# Fitting a minibinder to a phosphatidylethanolamine-binding protein

This site on the phosphatidylethanolamine-binding protein of Oedothorax gibbosus mixes hydrophobic side chains with charged and polar groups across strands and loops. A helical binder of 63 residues has to cover the former without stranding the latter away from water or a partner. All structures and binding changes here are a computational model's predictions, not measurements.

Target sequence: MSVNDSSENCIVYKSSKVVPDVVSVGPKLTALIRFDGVVVNMGNELTPTMVKDPPTSVHWPMEDQKFYTLCLTDPDAPSRDEPKLREWLHWLVVNVPHNTEIQSGSILAEYIGAAPPQGTGLHRYVFLVYKQQAKLDCDEKVLLGNSAKGRGNFKIEDFAKKYELGNPLAGNFFYARWDSYVENIQKHLGE

Starting binder: QIEELLKRLAKRFNEGFAEFLEDVLKEDPDSELYKAVKRYAEQLKEFDPEVYELFEELFKLAR

A model of the two together, with the target as the first chain:
Amino acid sequence: MSVNDSSENCIVYKSSKVVPDVVSVGPKLTALIRFDGVVVNMGNELTPTMVKDPPTSVHWPMEDQKFYTLCLTDPDAPSRDEPKLREWLHWLVVNVPHNTEIQSGSILAEYIGAAPPQGTGLHRYVFLVYKQQAKLDCDEKVLLGNSAKGRGNFKIEDFAKKYELGNPLAGNFFYARWDSYVENIQKHLGE
Amino acid sequence: QIEELLKRLAKRFNEGFAEFLEDVLKEDPDSELYKAVKRYAEQLKEFDPEVYELFEELFKLAR
């Protein structure tokens, strides 16, 4: 057990290859995340049905008068073996204030639940929280929850560099494989 | 006393954390949620010992 290490997380991000597939430096702290009836727990498997709606809670340490960026991204689109669309952006909210709900931030990508295609195996669904230096004025087009347009070939680390977000403060992730709810998501996206 | 610890912890986290912890304290200690939060608190020994001690006191009183 490493004394320098918060640290089981570091080991898990490396063994899952979230480092380096998504970020070069893994968050040391866990973001505490629940969906209705289930918890995200550093690489557990959840179903698309369980995560069809946004988390009921997301918690991380906050400093007064700071703003935060929250991202949910899938590096394994369309599959982990051939991730041609790495990454697929599922949720992106900037300017989340320390003292209010996440939806009070500036939504750049509306929530789309995990939607791994049938037969593609497990996908990683990675939550990342960044502390912002200042409130952001982002120039990205807002991505709507009823469209897949603009979601593929996202790179959270490029976004973080563009807006000087530094390394992620906190994170978590789960695995998901296809369940029949994915058909509902595909229909909603016009696919 | 539990209420005071919850208020102190909530000041260190984003909105809704006190209510979240109230839910955690209602869980069986063997539940996935309770264990996840206990594991989270252990991460804080090095990063924020003050918050770690608040979690430890909270779990002790809630037992």
């Amino acid at each position: 057990m490493s004394v320098n290490d918060s640290s089981e997380n570091c080991i898990v991000y490396k063994s899952s290859k979230v480092v380096p597939d998504v970020v070069s430096v893994g968050p040391k702290l866990t973001a505490l995340i629940r969906f209705d009836g289930v918890v995200v727990n550093m690489g557990n498997e959840l179903t698309p049905t369980m995560v069809k709606d946004p988390p009921t809670s997301v918690h991380w340490p906050m400093e007064d008068q700071k703003f935060y960026t929250l991202c949910l991204t899938d590096p394994d689109a369309p599959s982990r073996d051939e991730p041609k669309l790495r990454e697929w952006l599922h949720w992106l909210v900037v300017n989340v204030p320390h003292n209010t709900e996440i939806q009070s931030g500036s939504i750049l990508a509306e929530y789309i639940g995990a939607a791994p295609p049938q037969g593609t195996g497990l996908h990683r669904y990675v939550f990342l929280v960044y502390k912002q230096q200042a409130k952001l004025d982002c120039d990205e087009k807002v991505l709507l929850g009823n469209s897949a347009k603009g979601r593929g070939n996202f790179k959270i680390e490029d976004f973080a560099k563009k807006y000087e977000l530094g390394n992620p403060l906190a994170g978590n992730f789960f695995y998901a494989r296809w369940d029949s709810y994915v058909e509902n998501i595909q229909k909603h996206l016009g696919e | 006393q539990i209420e005071e610890l919850l208020k102190r912890l909530a000041k260190r986290f984003n909105e809704g954390f006190a209510e979240f912890l109230e839910d955690v304290l209602k869980e069986d200690p063997d539940s996935e949620l309770y264990k996840a939060v206990k594991r989270y608190a252990e991460q804080l020994k090095e990063f924020d010992p003050e918050v770690y001690e608040l979690f430890e006191e909270l779990f002790k009183l809630a037992r």

Target residues are always labelled as such; the rest belong to the binder. Each variant is made from the parent, the best design so far, and compared with it.

## Helix 3 and the start of helix 2

The E32N/Q43N variant is predicted to be a far weaker binder than the parent. In the parent's helix 3, E32 rests against target V39, and Q43 hydrogen-bonds to target N9 and T30. The shorter asparagines may not reach these partners, but the variant has no reliable pose to inspect, and neither edit is isolated.

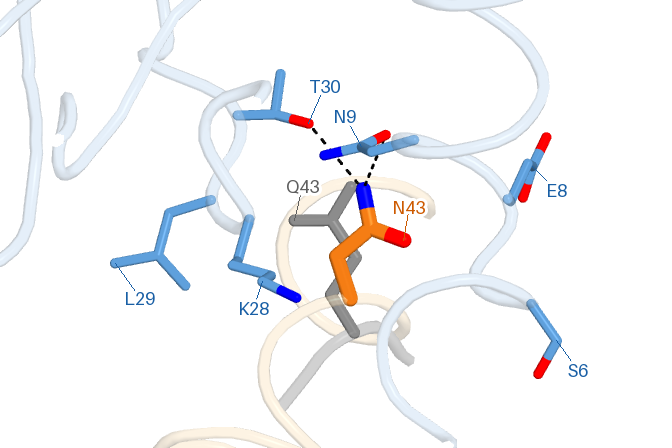
Q43N near target N9, L29 and T30, with the old side chain gray, the new one orange and target residues blue. These views use one predicted model apiece and draw its polar contacts as dashes; the text follows the consensus of the predictions, so the two can differ.

G16L with V37L makes predicted binding much weaker. G16, in helix 2, only grazes target H59, as V37 in helix 3 does target L32. Leucine adds bulk at both places and could crowd the fit, though the model cannot place this variant with confidence.

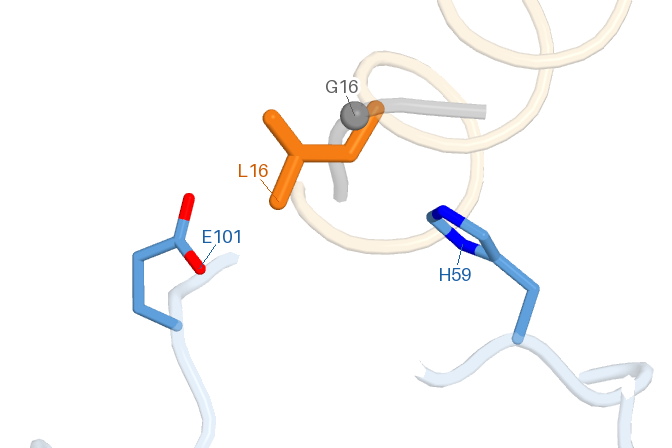
G16L beside target H59 and E101, with the variant laid onto the parent's pose.

For E32Y with R39Y, the computed call is far worse. Y32 gives up the contact with target V39 and just brushes target N41. R39, also in helix 3, skims target E8 and N41, whereas Y39 finds no lasting partner. N14 also loses its backbone pairing with target W60, suggesting that the disturbance spreads.

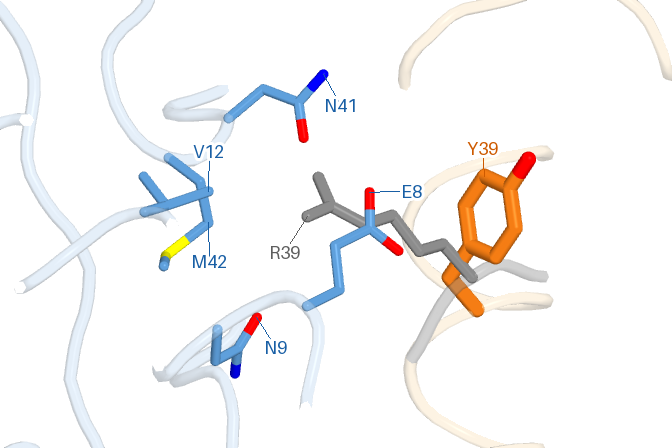
R39Y near target E8, N9 and N41.

For the R39N variant, predicted binding improves. Asparagine drops arginine's faint contacts and forms no persistent ones, so the contacts do not explain the gain. Losing those arginine contacts is evidently tolerable, and R39N joins the parent.

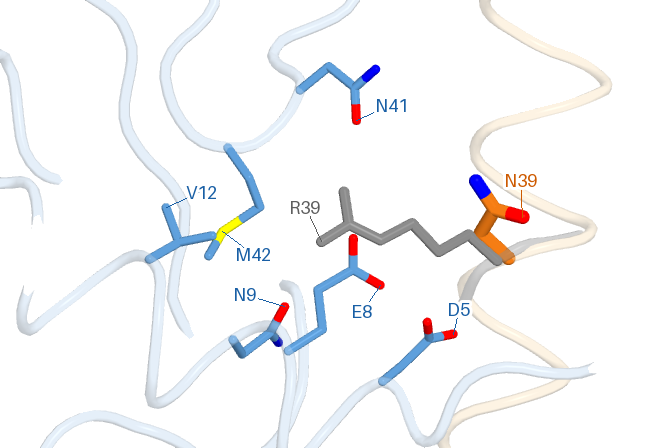
R39N near target E8, N9 and N41.

## Around target R34 and V39

Versus the parent, D23E with E32H is modelled to bind far worse. In helix 2, E23 keeps the salt bridge that D23 makes with target R34, but H32 loses hold of target V39. The backbones of N14 and E15 also lose hydrogen bonds. Position 32 is a recurring suspect, although it has not been changed alone.

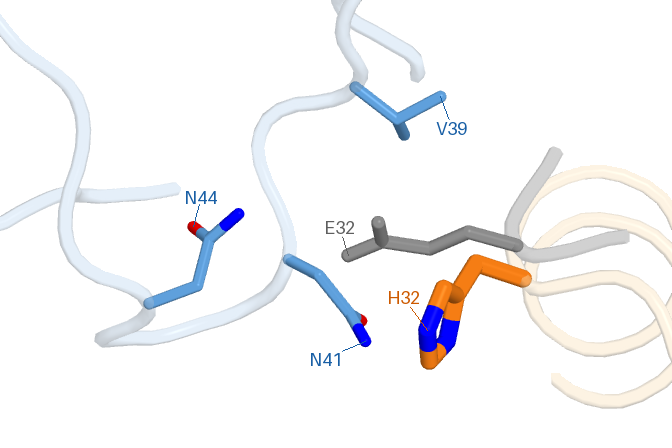
E32H near target V39, N41 and N44.

Taken alone, L33E may well bind much less tightly than the parent, by the model's estimate. L33, in helix 3, lies against target R34; glutamate forms a salt bridge there and touches target V39. Meanwhile N14 loses its backbone pairing with target W60. The new ion pair perhaps cannot repay the cost of replacing hydrophobic cover with a partly shielded charge.

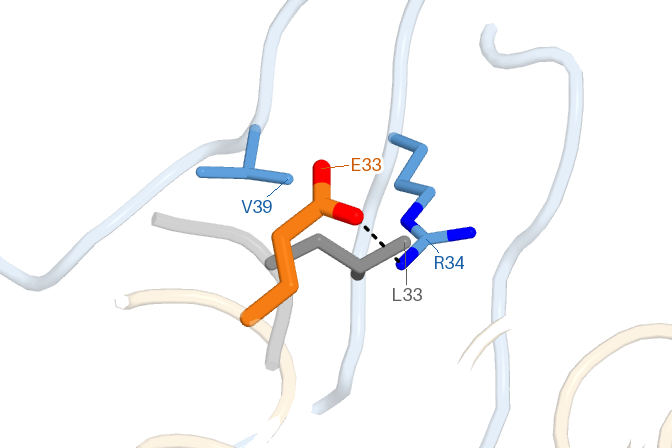
L33E beside target R34 and V39.

## Helix 2 and the adjoining face of helix 3

The G16S/Y40V variant is predicted to be a stronger binder than the parent. S16 hydrogen-bonds to target E101 through both backbone and side chain, while V40 in helix 3 keeps tyrosine's contacts with target T30 and L32. N14 trades target W60 for target E101, and the E15 backbone bonds there too. A small hydroxyl plausibly suits this carboxylate, but the credit is shared, and both edits carry forward.

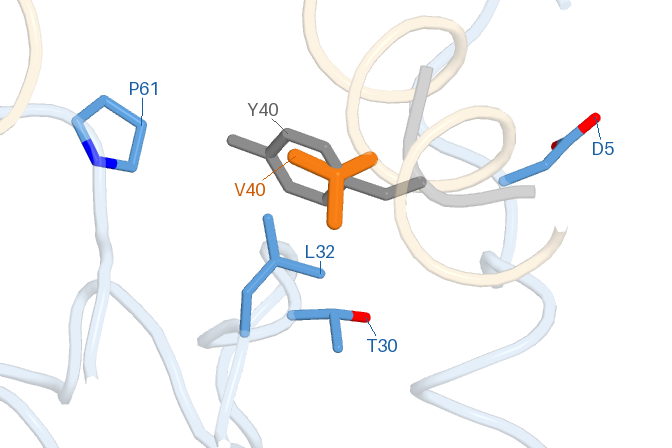
Y40V beside target T30, L32 and P61.

F17L with F20W makes computed binding far weaker. In helix 2, both phenylalanines cover target L32 and H59. L17 no longer reaches target L32, while W20 keeps most of the old contacts and hydrogen-bonds to target S57. Thinner hydrophobic cover or an awkwardly large ring could be responsible.

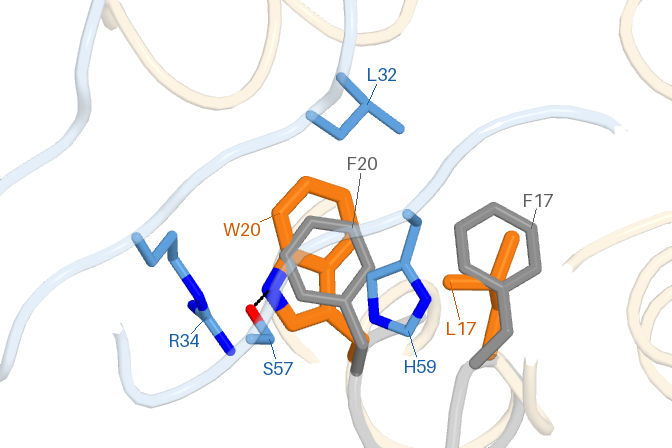
F17L and F20W against target L32, R34, S57 and H59.

For E15P with A36L, the predicted call is better. E15 offers target E101 a backbone hydrogen bond but also a nearby like charge. Proline removes both and nestles against target N99 and T100, at a helix start where its rigid ring is usually tolerated. In helix 3, L36 turns alanine's marginal touch on target L32 into real packing. Either change could help, and both enter the parent.

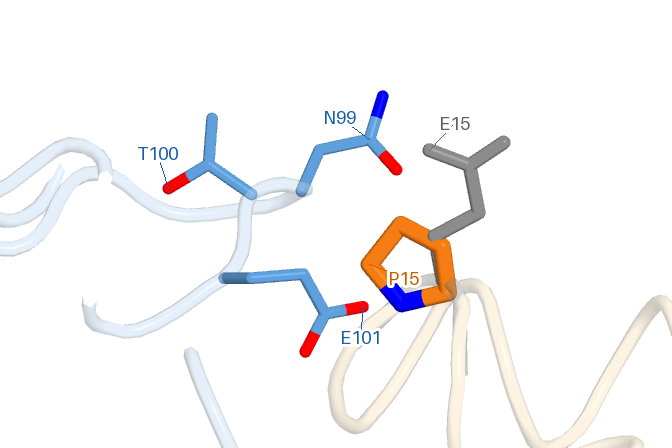
E15P beside target N99, T100 and E101.

For the S16H/Q43Y variant, modelled binding deteriorates sharply. H16 retains a hydrogen bond to target E101, but the backbone bond goes, as does N14's hold on that residue. Y43 turns to target E8 and N9, abandoning glutamine's contact with target L29 and its hydrogen bonds to target T30. Both rings may be too bulky for the original polar arrangements.

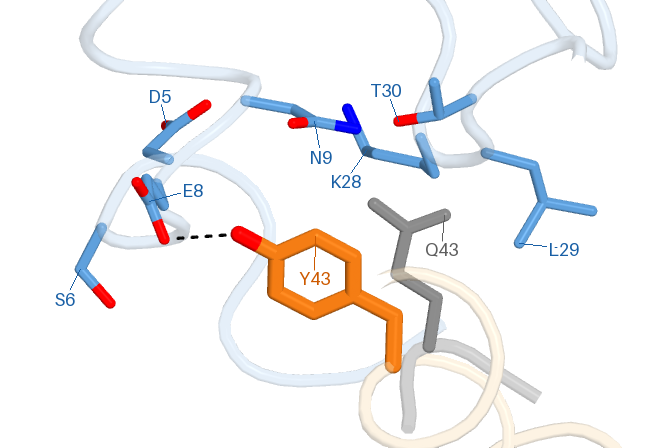
Q43Y among target E8, N9, L29 and T30.

Versus the parent, S16E with E42L is expected to bind worse. E16 replaces serine's hydrogen bonds to target E101 with a like charge, and N14 lets go of that residue too. In helix 3, L42 reaches target N4, where E42 has no regular partner. Repulsion at position 16 is the likelier cause, though it is not isolated.

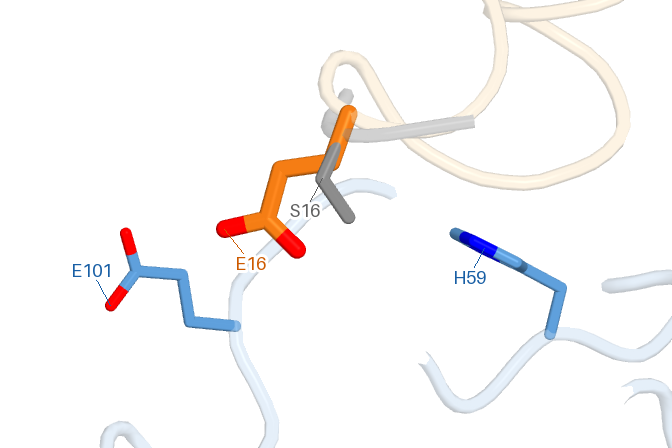
S16E near target H59 and E101.

## Helix 1, helix 3 and the loop beyond

On its own, E46I may well bind about as tightly as the parent, according to the model. Neither side chain at this loop position stays in touch with the target, which probably explains the indifference. The parent keeps E46.

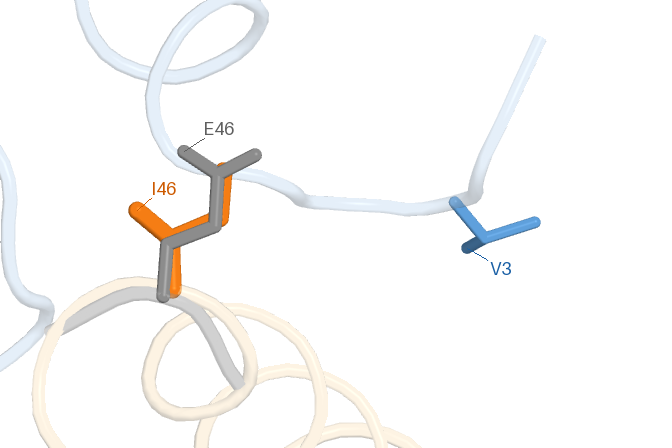
E46I with target V3.

The R12L/L36W variant is predicted to be a far weaker binder than the parent. In helix 1, L12 preserves R12's backbone hydrogen bond to target M62. W36 extends beyond target L32 to target I33, V39 and N41, while E32 loses its contacts with target V39 and N41. The large ring may gain its surface by displacing a useful neighbour, though R12L could also contribute.

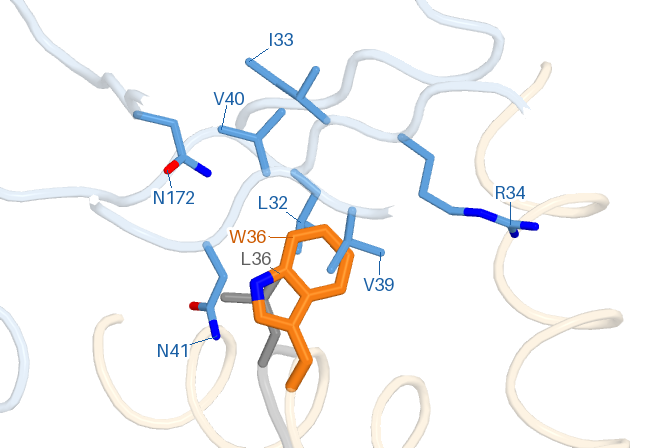
L36W among target L32, I33, V39 and N41.

K11E makes predicted binding essentially no different. Neither residue at this helix 1 position engages the target consistently, so reversing the charge appears to matter little. L33 picks up a contact with target V39 without evident benefit, and K11 stays.

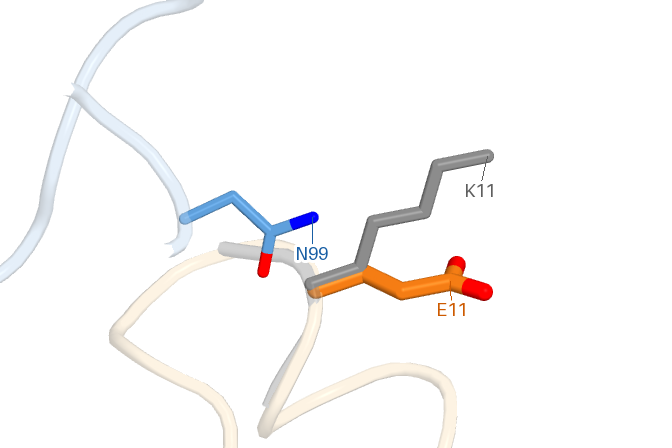
K11E with target N99.

For F13D with E42L, the computed call is far worse. F13, in helix 1, lies against target H59, W60 and P61; aspartate offers only a hydrogen bond to target H59, and L42 finds no stable partner. The binder shifts, R12 loses its backbone bond to target M62, and N14 its bonds to target V58 and H59. Loss of an aromatic anchor is a plausible cause, and the parent is unchanged.

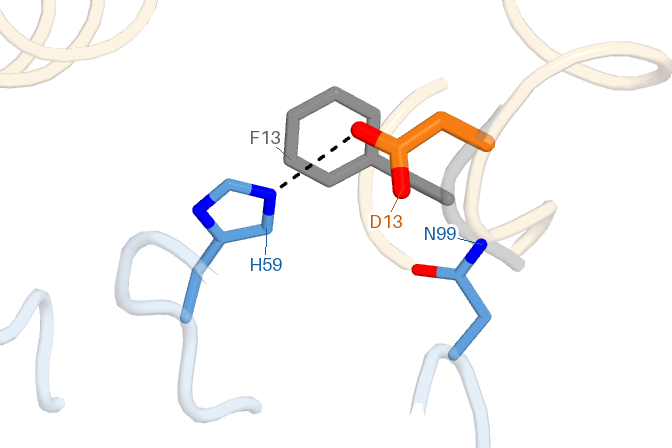
F13D near target H59 and N99, with the parent laid onto the new pose.

## The interface as a whole

The best design carries E15P, G16S, A36L, R39N and Y40V. It is predicted to bind far better than the starting binder, with a confidently modelled interface.

Final binder: QIEELLKRLAKRFNPSFAEFLEDVLKEDPDSELYKLVKNVAEQLKEFDPEVYELFEELFKLAR

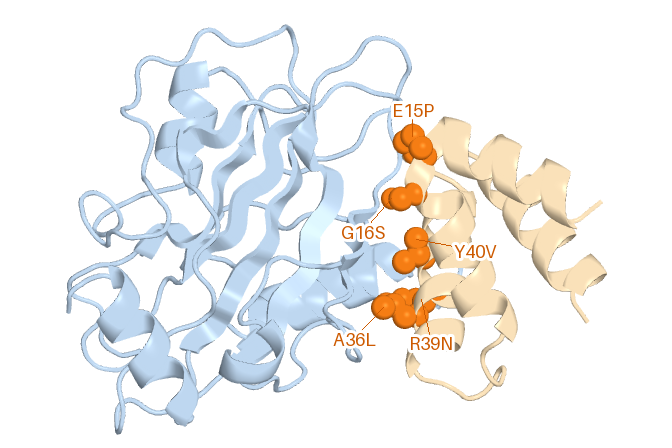
The final complex, with the target pale blue, the binder pale orange and side chains that differ from the start as orange spheres.

The predictions favor a hydrophobic centre: F13 against target H59, W60 and P61, F17 and F20 over target L32 and H59, and moderate aliphatic side chains at 36, 37 and 40 around target L32. L44 and F47 extend this cover to target L29.

Around that centre, they favor well-fitted polar partners: N14 and a small hydroxyl at 16 for target E101, beside an uncharged proline at 15; D23 for target R34; E32 for target V39 and N41; and Q43 for target T30. The R12 backbone pairs with target M62. Asparagine is preferred to arginine at 39, while 11 and 46 tolerate the changes tried.

The models disfavor acids at 13 and 33 or facing target E101, bulky residues at 16, tryptophan at 20 or 36, and replacing E32 or Q43. Most of these preferences rest on paired edits, so they are firmer for the combinations than for any single position.